Side-chain replacements in a minibinder for a DUF1493 family protein

The target is a DUF1493 family protein from Flavobacteriales.

Target sequence: MEKIGAKYSEVKNAILEVKILTANCCGIKYSKINLNKSFYQDFKVYELDWDSFLEEYEKKFNSNLYGLKYGRFFPEVEDQIINLKATPRIIFYKLLSLFDKKYKLELQKLNSRFKKDLGKLTVGDIVLSVLAKKFVERKNVKLVLTK

Starting binder: MRHYPFLSPAEVAFADRLAERELRELLRKKGIPPGSPEGRYYRALVEIVFAGQMAARHERRERAAA

Backbone model:
């Protein structure tokens, strides 16, 4: 497990700056942003917001998140297309199920959509990455406060 | 852009460049020629995906401002 040393003031500043960046780039109310919130699972961030976030991240911290693979944490465009194609049938079978119970089974089959086990990328992961000056995940590092 | 009057021309251009990048990668991965009928079909789908992302961003920003 890699150790990251930082002063308390540096940690507080990184938290503040990452929360501001998240609010501005992703359109999230500042008060709803805390370290355990995930960009996709909690905030539903996709390419548009994330690429904007990465551009501003690089400017603000003079570093980048090299090694962060979008597809590990967010649905790819291809997966978004699969979900898009399924939507009209889901709506159609919801309407039909009001009249015939057999369509509830078909709706359950459609709602059993492509399962993809995405990792969680949290605000805390980004804060630690700021302090490490490279992309790190919280599970792989330990923060050690220095004087 | 009439569907998203709240977006500046620069924001629309950024979204268009990103959508084009994603489309090119998708077609390359699937082996689909960009000018083909199937390529134009995927272009339309990618445009719909990004229109949805723009609408969702706007909705979040409206809620955050309230």
């Amino acid at each position: 497990m890699e150790k990251i040393g930082a002063k308390y003031s540096e940690v507080k500043n990184a938290i503040l700056e990452v929360k501001i960046l998240t609010a501005n780039c992703c359109g999230i109310k500042y008060s709803k942003i805390n370290l355990n919130k995930s960009f996709y699972q909690d905030f539903k961030v996709y390419e548009l917001d994330w690429d904007s976030f990465l551009e501003e991240y690089e400017k603000k911290f003079n570093s980048n998140l090299y090694g962060l693979k979008y597809g590990r944490f967010f649905p790819e465009v291809e997966d978004q297309i699969i979900n898009l194609k399924a939507t009209p049938r889901i709506i159609f079978y919801k309407l039909l199920s009001l009249f015939d119970k057999k369509y509830k089974l078909e709706l359950q089959k459609l709602n059993s959509r492509f399962k993809k086990d995405l990792g969680k990328l949290t605000v805390g992961d980004i804060v630690l990455s700021v302090l490490a000056k490279k992309f790190v995940e919280r599970k792989n590092v330990k923060l050690v406060l220095t004087k | 852009m009439r569907h998203y009057p709240f977006l500046s021309p620069a924001e629309v251009a950024f979204a268009d460049r990103l959508a084009e990048r994603e489309l090119r990668e998708l077609l390359r991965k699937k082996g689909i020629p960009p000018g083909s009928p199937e390529g134009r079909y995927y272009r339309a789908l990618v445009e719909i995906v990004f229109a949805g992302q723009m609408a969702a961003r706007h909705e979040r920003r409206e809620r955050a401002a309230a």

All structures and outcomes here are computed predictions, and none has been checked by experiment.

Round 1. What does I48N/R57Y do? On the binder's second helix, I48 rests against target L84, while R57 forms a salt bridge with target D49, touches target L48 and hydrogen-bonds to its backbone. Result: a predicted loss, so the starting design stays. N48 hardly reaches L84, and Y57 trades the arginine's contacts for packing against target C26. Either replacement could be responsible.

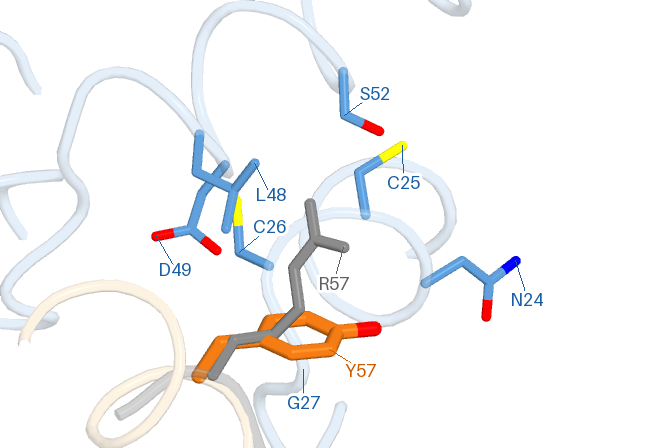
R57Y beside target C26, L48 and D49, with the old side chain in gray, the new one in orange and target residues in blue. The close-ups each come from a single predicted structure, whose polar contacts are dashed; only those that persist from model to model count as bonds in the text.

Round 2. How does R57S fare, putting a small polar residue where arginine meets target L48 and D49? Result: essentially no predicted change, and it is not kept. S57 hydrogen-bonds to D49, while binder R61 picks up a salt bridge to D49 and contacts with target C25 and G27. This neighbor, a helical turn away, probably compensates for the missing arginine.

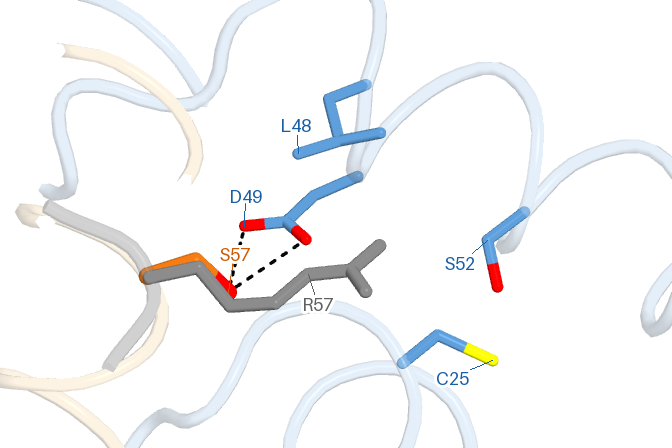
R57S with target C25, L48 and D49.

Round 3. What about V46F/A64D? Both sit on the binder's second helix, where V46 grazes target V77 and I81, and A64 lies against target K29. Result: the pair is expected to hurt badly and is dropped. The binder can no longer be placed reliably on the target. Phenylalanine may be too bulky, or aspartate poorly accommodated despite the nearby lysine, but their effects cannot be separated.

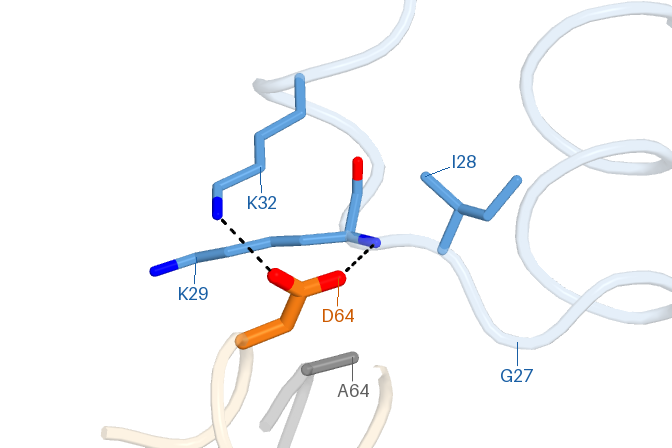
A64D near target I28, K29 and K32.

Round 4. Does I48V matter, trimming a carbon from the binder side chain that meets target L84? Result: the prediction holds about level, and isoleucine stays. Valine still touches L84, so the extra carbon appears unnecessary for this hydrophobic contact.

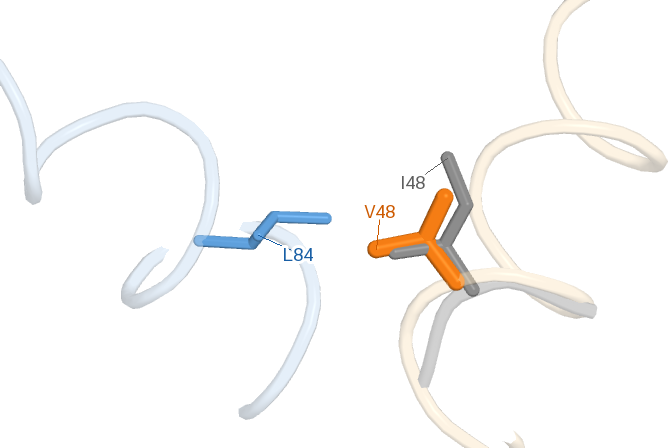
I48V next to target L84.

Round 5. What happens when R57G removes the side chain that engages target L48 and D49? Result: neither a predicted gain nor a loss, so the starting design remains. G57 only brushes D49, but binder R61 again bridges to it, hydrogen-bonds to the backbone of target C25 and lies against target G27. The charge pairing apparently need not come from position 57.

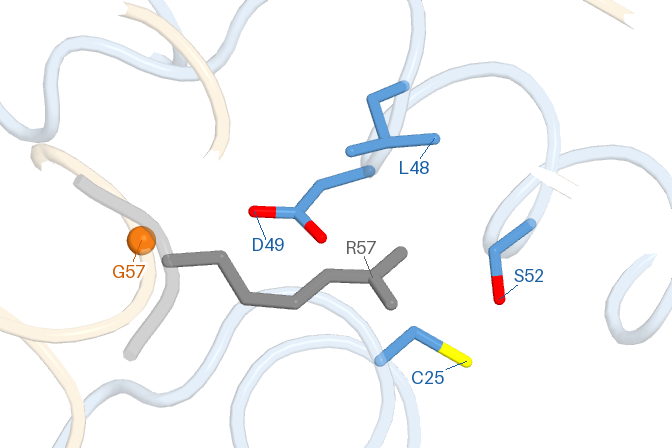
R57G among target C25, L48 and D49.

Round 6. How is Q53M received? Q53, on the binder's second helix, touches target Y46 and L48 and hydrogen-bonds to target E47, Q80 and the L48 backbone. Result: it is expected to make little difference and is not adopted. Methionine gives up those bonds but packs against Y46 and Q80, while binder R21 gains a salt bridge to E47. Packing by a similarly long side chain may offset the lost polar contacts.

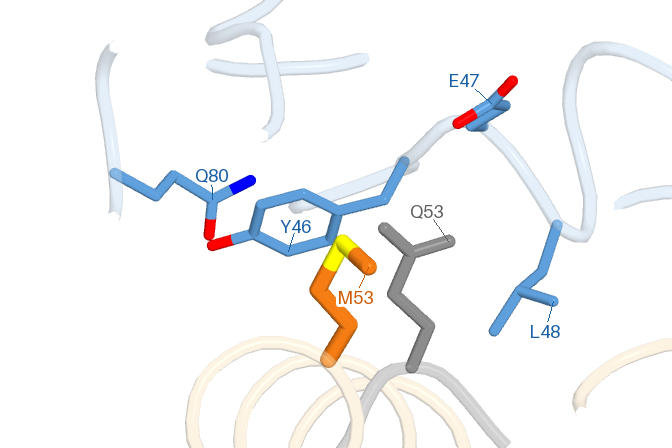
Q53M with target Y46, E47, L48 and Q80.

Round 7. What comes of L18F, placing a ring where the first helix meets target E47 and D51? Result: a predicted tie, which leaves leucine in place. F18 lies against target L48 and D51. Binder R21 gains a salt bridge to E47, while binder F50 and Q53 lose contacts with it, so the shifts may simply cancel.

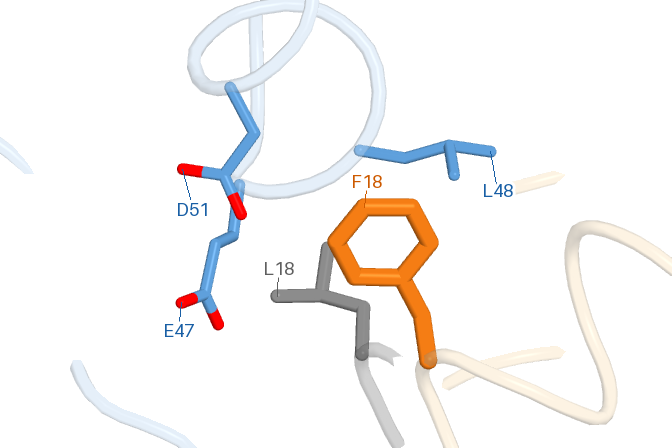
L18F beside target E47, L48 and D51.

Round 8. What is the effect of Q53S/R60H? Binder Q53 hydrogen-bonds to target E47, L48 and Q80, and farther along the second helix R60 pairs with target D49 and bonds to the backbone of target C26. Result: together they are expected to hurt, and both are discarded. S53 retains only Y46 packing and the Q80 bond on the target, while H60 turns to target D42, F43 and K44. The shorter reach at 53 and the lost salt bridge at 60 are both plausible causes.

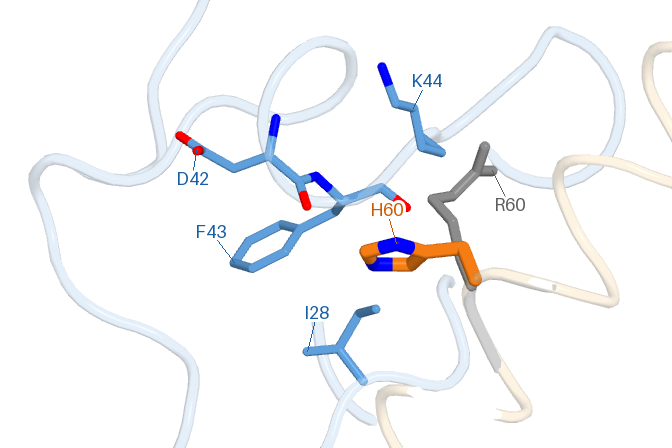
R60H near target D42, F43 and K44, with the old binder laid onto the new pose.

Round 9. How does R57L compare, offering a hydrophobic side chain in place of the arginine that bonds to target L48 and D49? Result: a predicted gain, making this the best design so far. L57 packs against target C26 and L48, binder A15 now touches L48, and binder R60 adds contact with target G27. Since serine and glycine make no difference here, the benefit probably comes from leucine covering a nonpolar patch, beyond merely removing arginine.

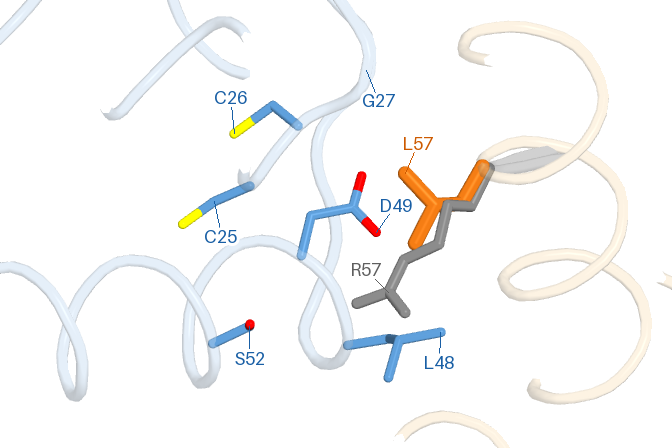
R57L with target C26, L48 and D49.

Round 10. With L57 carried forward, what does E22Q/M54A do? On the first helix, E22 touches target V77 and sits near the like-charged target E47; on the second, M54 touches target L48. Result: the prediction scarcely moves, and the pair is not kept. Q22 retains V77 without the charge conflict, but A54 barely reaches L48, and binder A15 and L57 lose contact with it. Relief of repulsion may balance the lost packing, or neither may matter much.

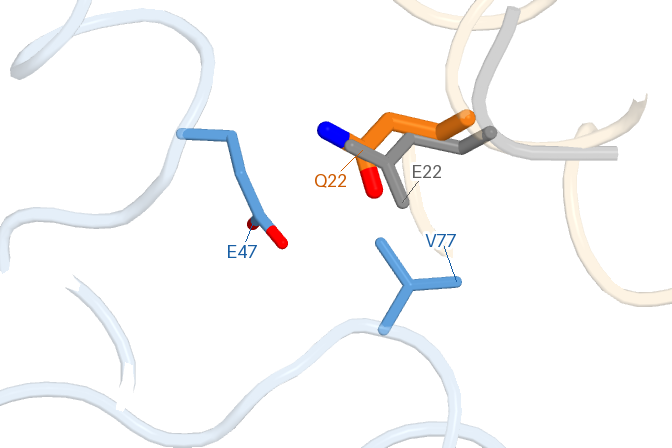
E22Q beside target E47 and V77.

Round 11. What follows from Q53N, which shortens the amide side chain that touches target Y46 and hydrogen-bonds to target E47, L48 and Q80? Result: glutamine stays, because this is a predicted loss. N53 still touches Y46 but makes none of those bonds, and binder F50 loses E47. Given that methionine is tolerated, reach seems to count for more here than the amide itself.

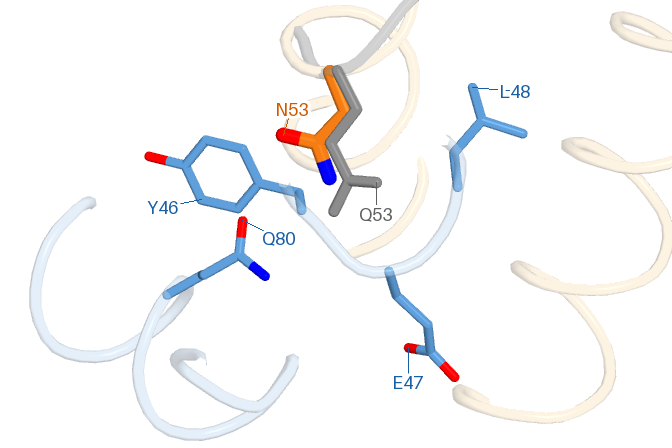
Q53N among target Y46, E47, L48 and Q80.

Round 12. How does the first helix respond to A15W/L18V? In the best design so far, A15 touches target L48, and L18 touches target L48 and D51. Result: the combination is expected to hurt and is set aside. W15 reaches no partner beyond L48, and V18 only skims D51. Tryptophan's bulk, valine's reduced packing or both could account for it.

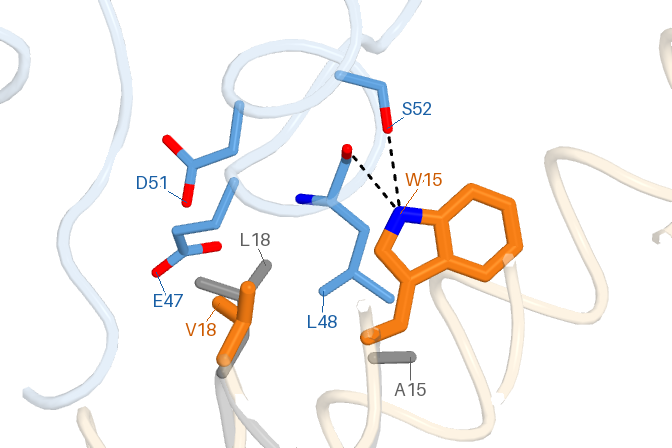
A15W and L18V with target E47, L48, D51 and S52.

Round 13. What about enlarging side chains on both helices with L26F/V49I? Binder L26 rests on target E78, and binder V49 on target Q80. Result: a large predicted loss, and neither is retained. No dependable bound arrangement emerges, leaving no new contacts to inspect. Crowding is possible at either site.

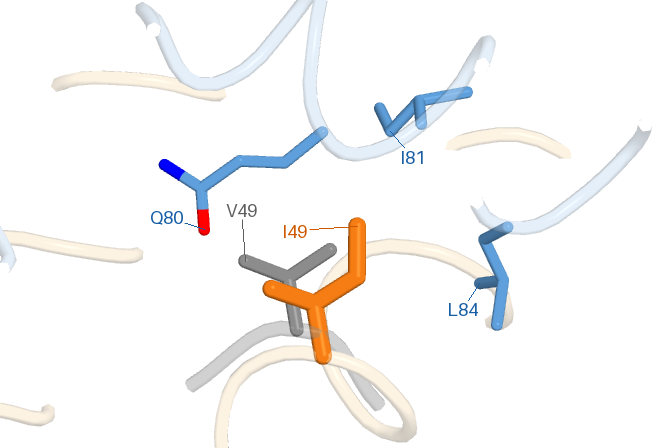
V49I near target Q80, I81 and L84, with the variant laid onto the earlier design's pose.

Round 14. What does F50Q do, exchanging the second-helix ring that lies against target E47 and V77 for a polar amide? Result: it is expected to hurt severely, so phenylalanine remains. The binder's position on the target becomes uncertain. The ring likely supplies a broad nonpolar surface that flexible glutamine cannot, and it may also brace the binder's own helices.

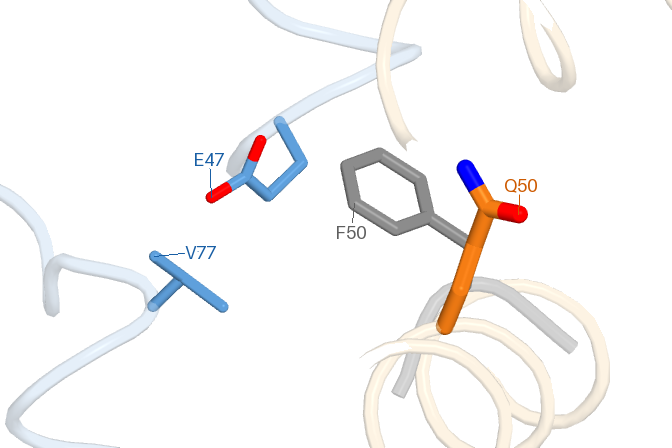
F50Q next to target E47 and V77.

Round 15. How does F14H/H58D fare? F14, on the first helix, packs against target L48 and D51, whereas H58, on the second, has no lasting target contact. Result: the pair is expected to help and joins L57 in the best design so far. H14 hydrogen-bonds to D51, binder K30 adds packing against target E78, and L57 loses L48. A ring able to donate a hydrogen bond plausibly suits the acidic D51, though D58 could contribute indirectly, and neither is tested alone.

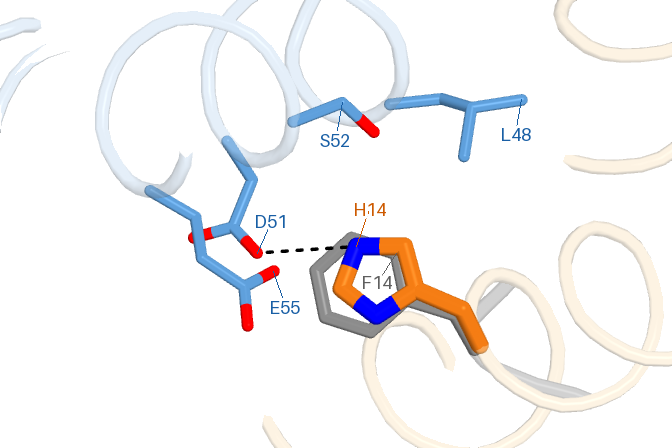
F14H with target L48, D51, S52 and E55.

Round 16. Does F6E make a difference, in a binder loop position that has no steady contact with the target? Result: the predicted loss is large, and F6 stays. The variant has no trustworthy placement on the target. Interface contacts do not explain this; perhaps the phenylalanine supports the binder's own fold.

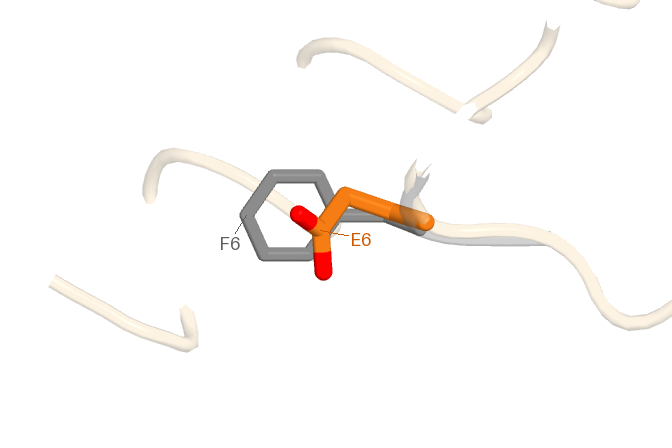
F6E with the variant laid onto the earlier design's pose and no target residue near enough to draw.

Round 17. What happens when I48R brings a charge to the binder position facing target L84? Result: no appreciable change is predicted, and isoleucine is retained. R48 still packs against L84, although binder K30 loses its packing with target E78. Arginine's hydrocarbon stem can presumably do the same job as isoleucine or valine.

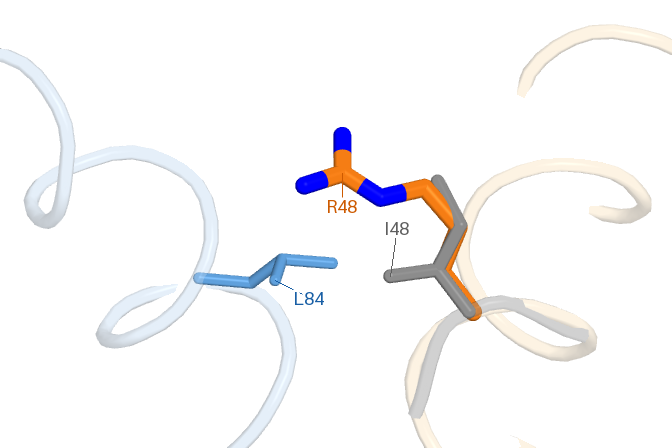
I48R beside target L84.

Round 18. What does L18V do alone, shortening the first-helix residue that now touches target E47 and D51? Result: the designs come out about even in prediction, so leucine stays. V18 keeps D51, and binder H14 gains contact with target S52. This casts suspicion on A15W in round 12, although positions 14 and 58 have changed since, so the comparison is imperfect.

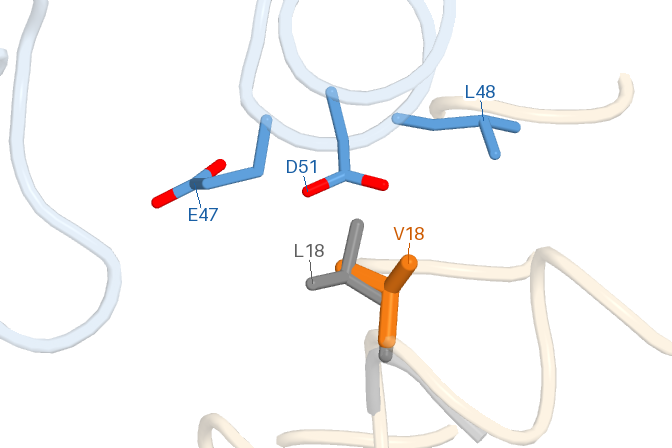
L18V near target E47, L48 and D51.

Round 19. How is L57Y received, setting an aromatic ring where the binder's leucine meets target C26? Result: a large predicted loss, and leucine is kept. Y57 packs against target C25 and C26 and hydrogen-bonds to the C25 backbone, while binder Q53 loses its bond to the backbone of target E47. These contacts hardly explain so large a drop. Tyrosine also features in the round 1 loss, and its rigid bulk may disturb how the helix sits.

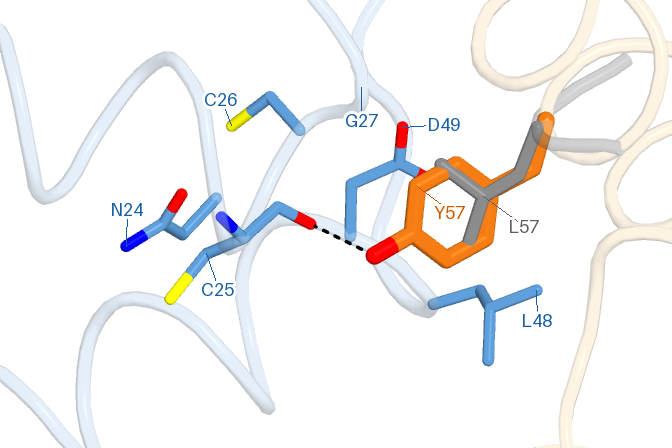
L57Y with target C25, C26, L48 and D49.

The best design overall carries F14H/R57L/H58D, from rounds 9 and 15. It represents a large predicted gain over the start, and its interface is modelled with confidence.

Final binder: MRHYPFLSPAEVAHADRLAERELRELLRKKGIPPGSPEGRYYRALVEIVFAGQMAALDERRERAAA

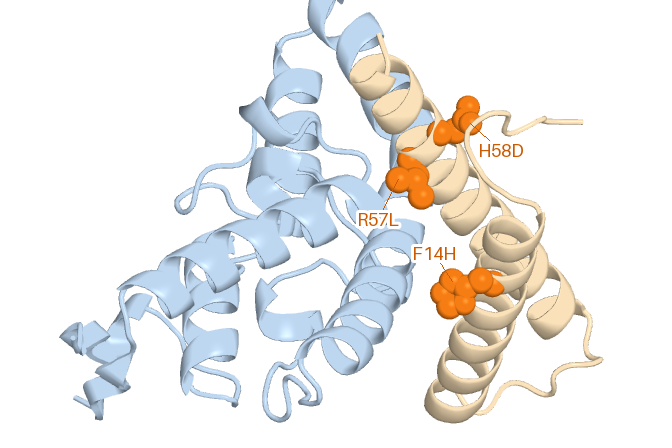
The final complex, with the target in pale blue, the binder in pale orange and side chains that differ from the start as orange spheres.

What does this target want from a binder? On the second helix, the predictions favor phenylalanine at 50 against target E47 and V77, a long side chain such as glutamine or methionine at 53 reaching target Y46 and Q80, and leucine at 57 against target C26. Binder R60 supplies the salt bridge to target D49. On the first helix, they favor histidine at 14 bonding to target D51, at least when accompanied by binder D58. Binder R21 and K30 pair with target D51 and E78, though neither is tested by replacement.

There is latitude at binder position 18, which accepts leucine, phenylalanine or valine, and at 48, where isoleucine, valine and arginine all reach target L84. The predictions argue against tyrosine at 57, shortening 53 to asparagine, glutamine at 50, and glutamate in place of the loop's F6. They also disfavor the pairs that add bulk at 15, 46, or 26 and 49, although no single replacement in those pairs can be assigned the blame.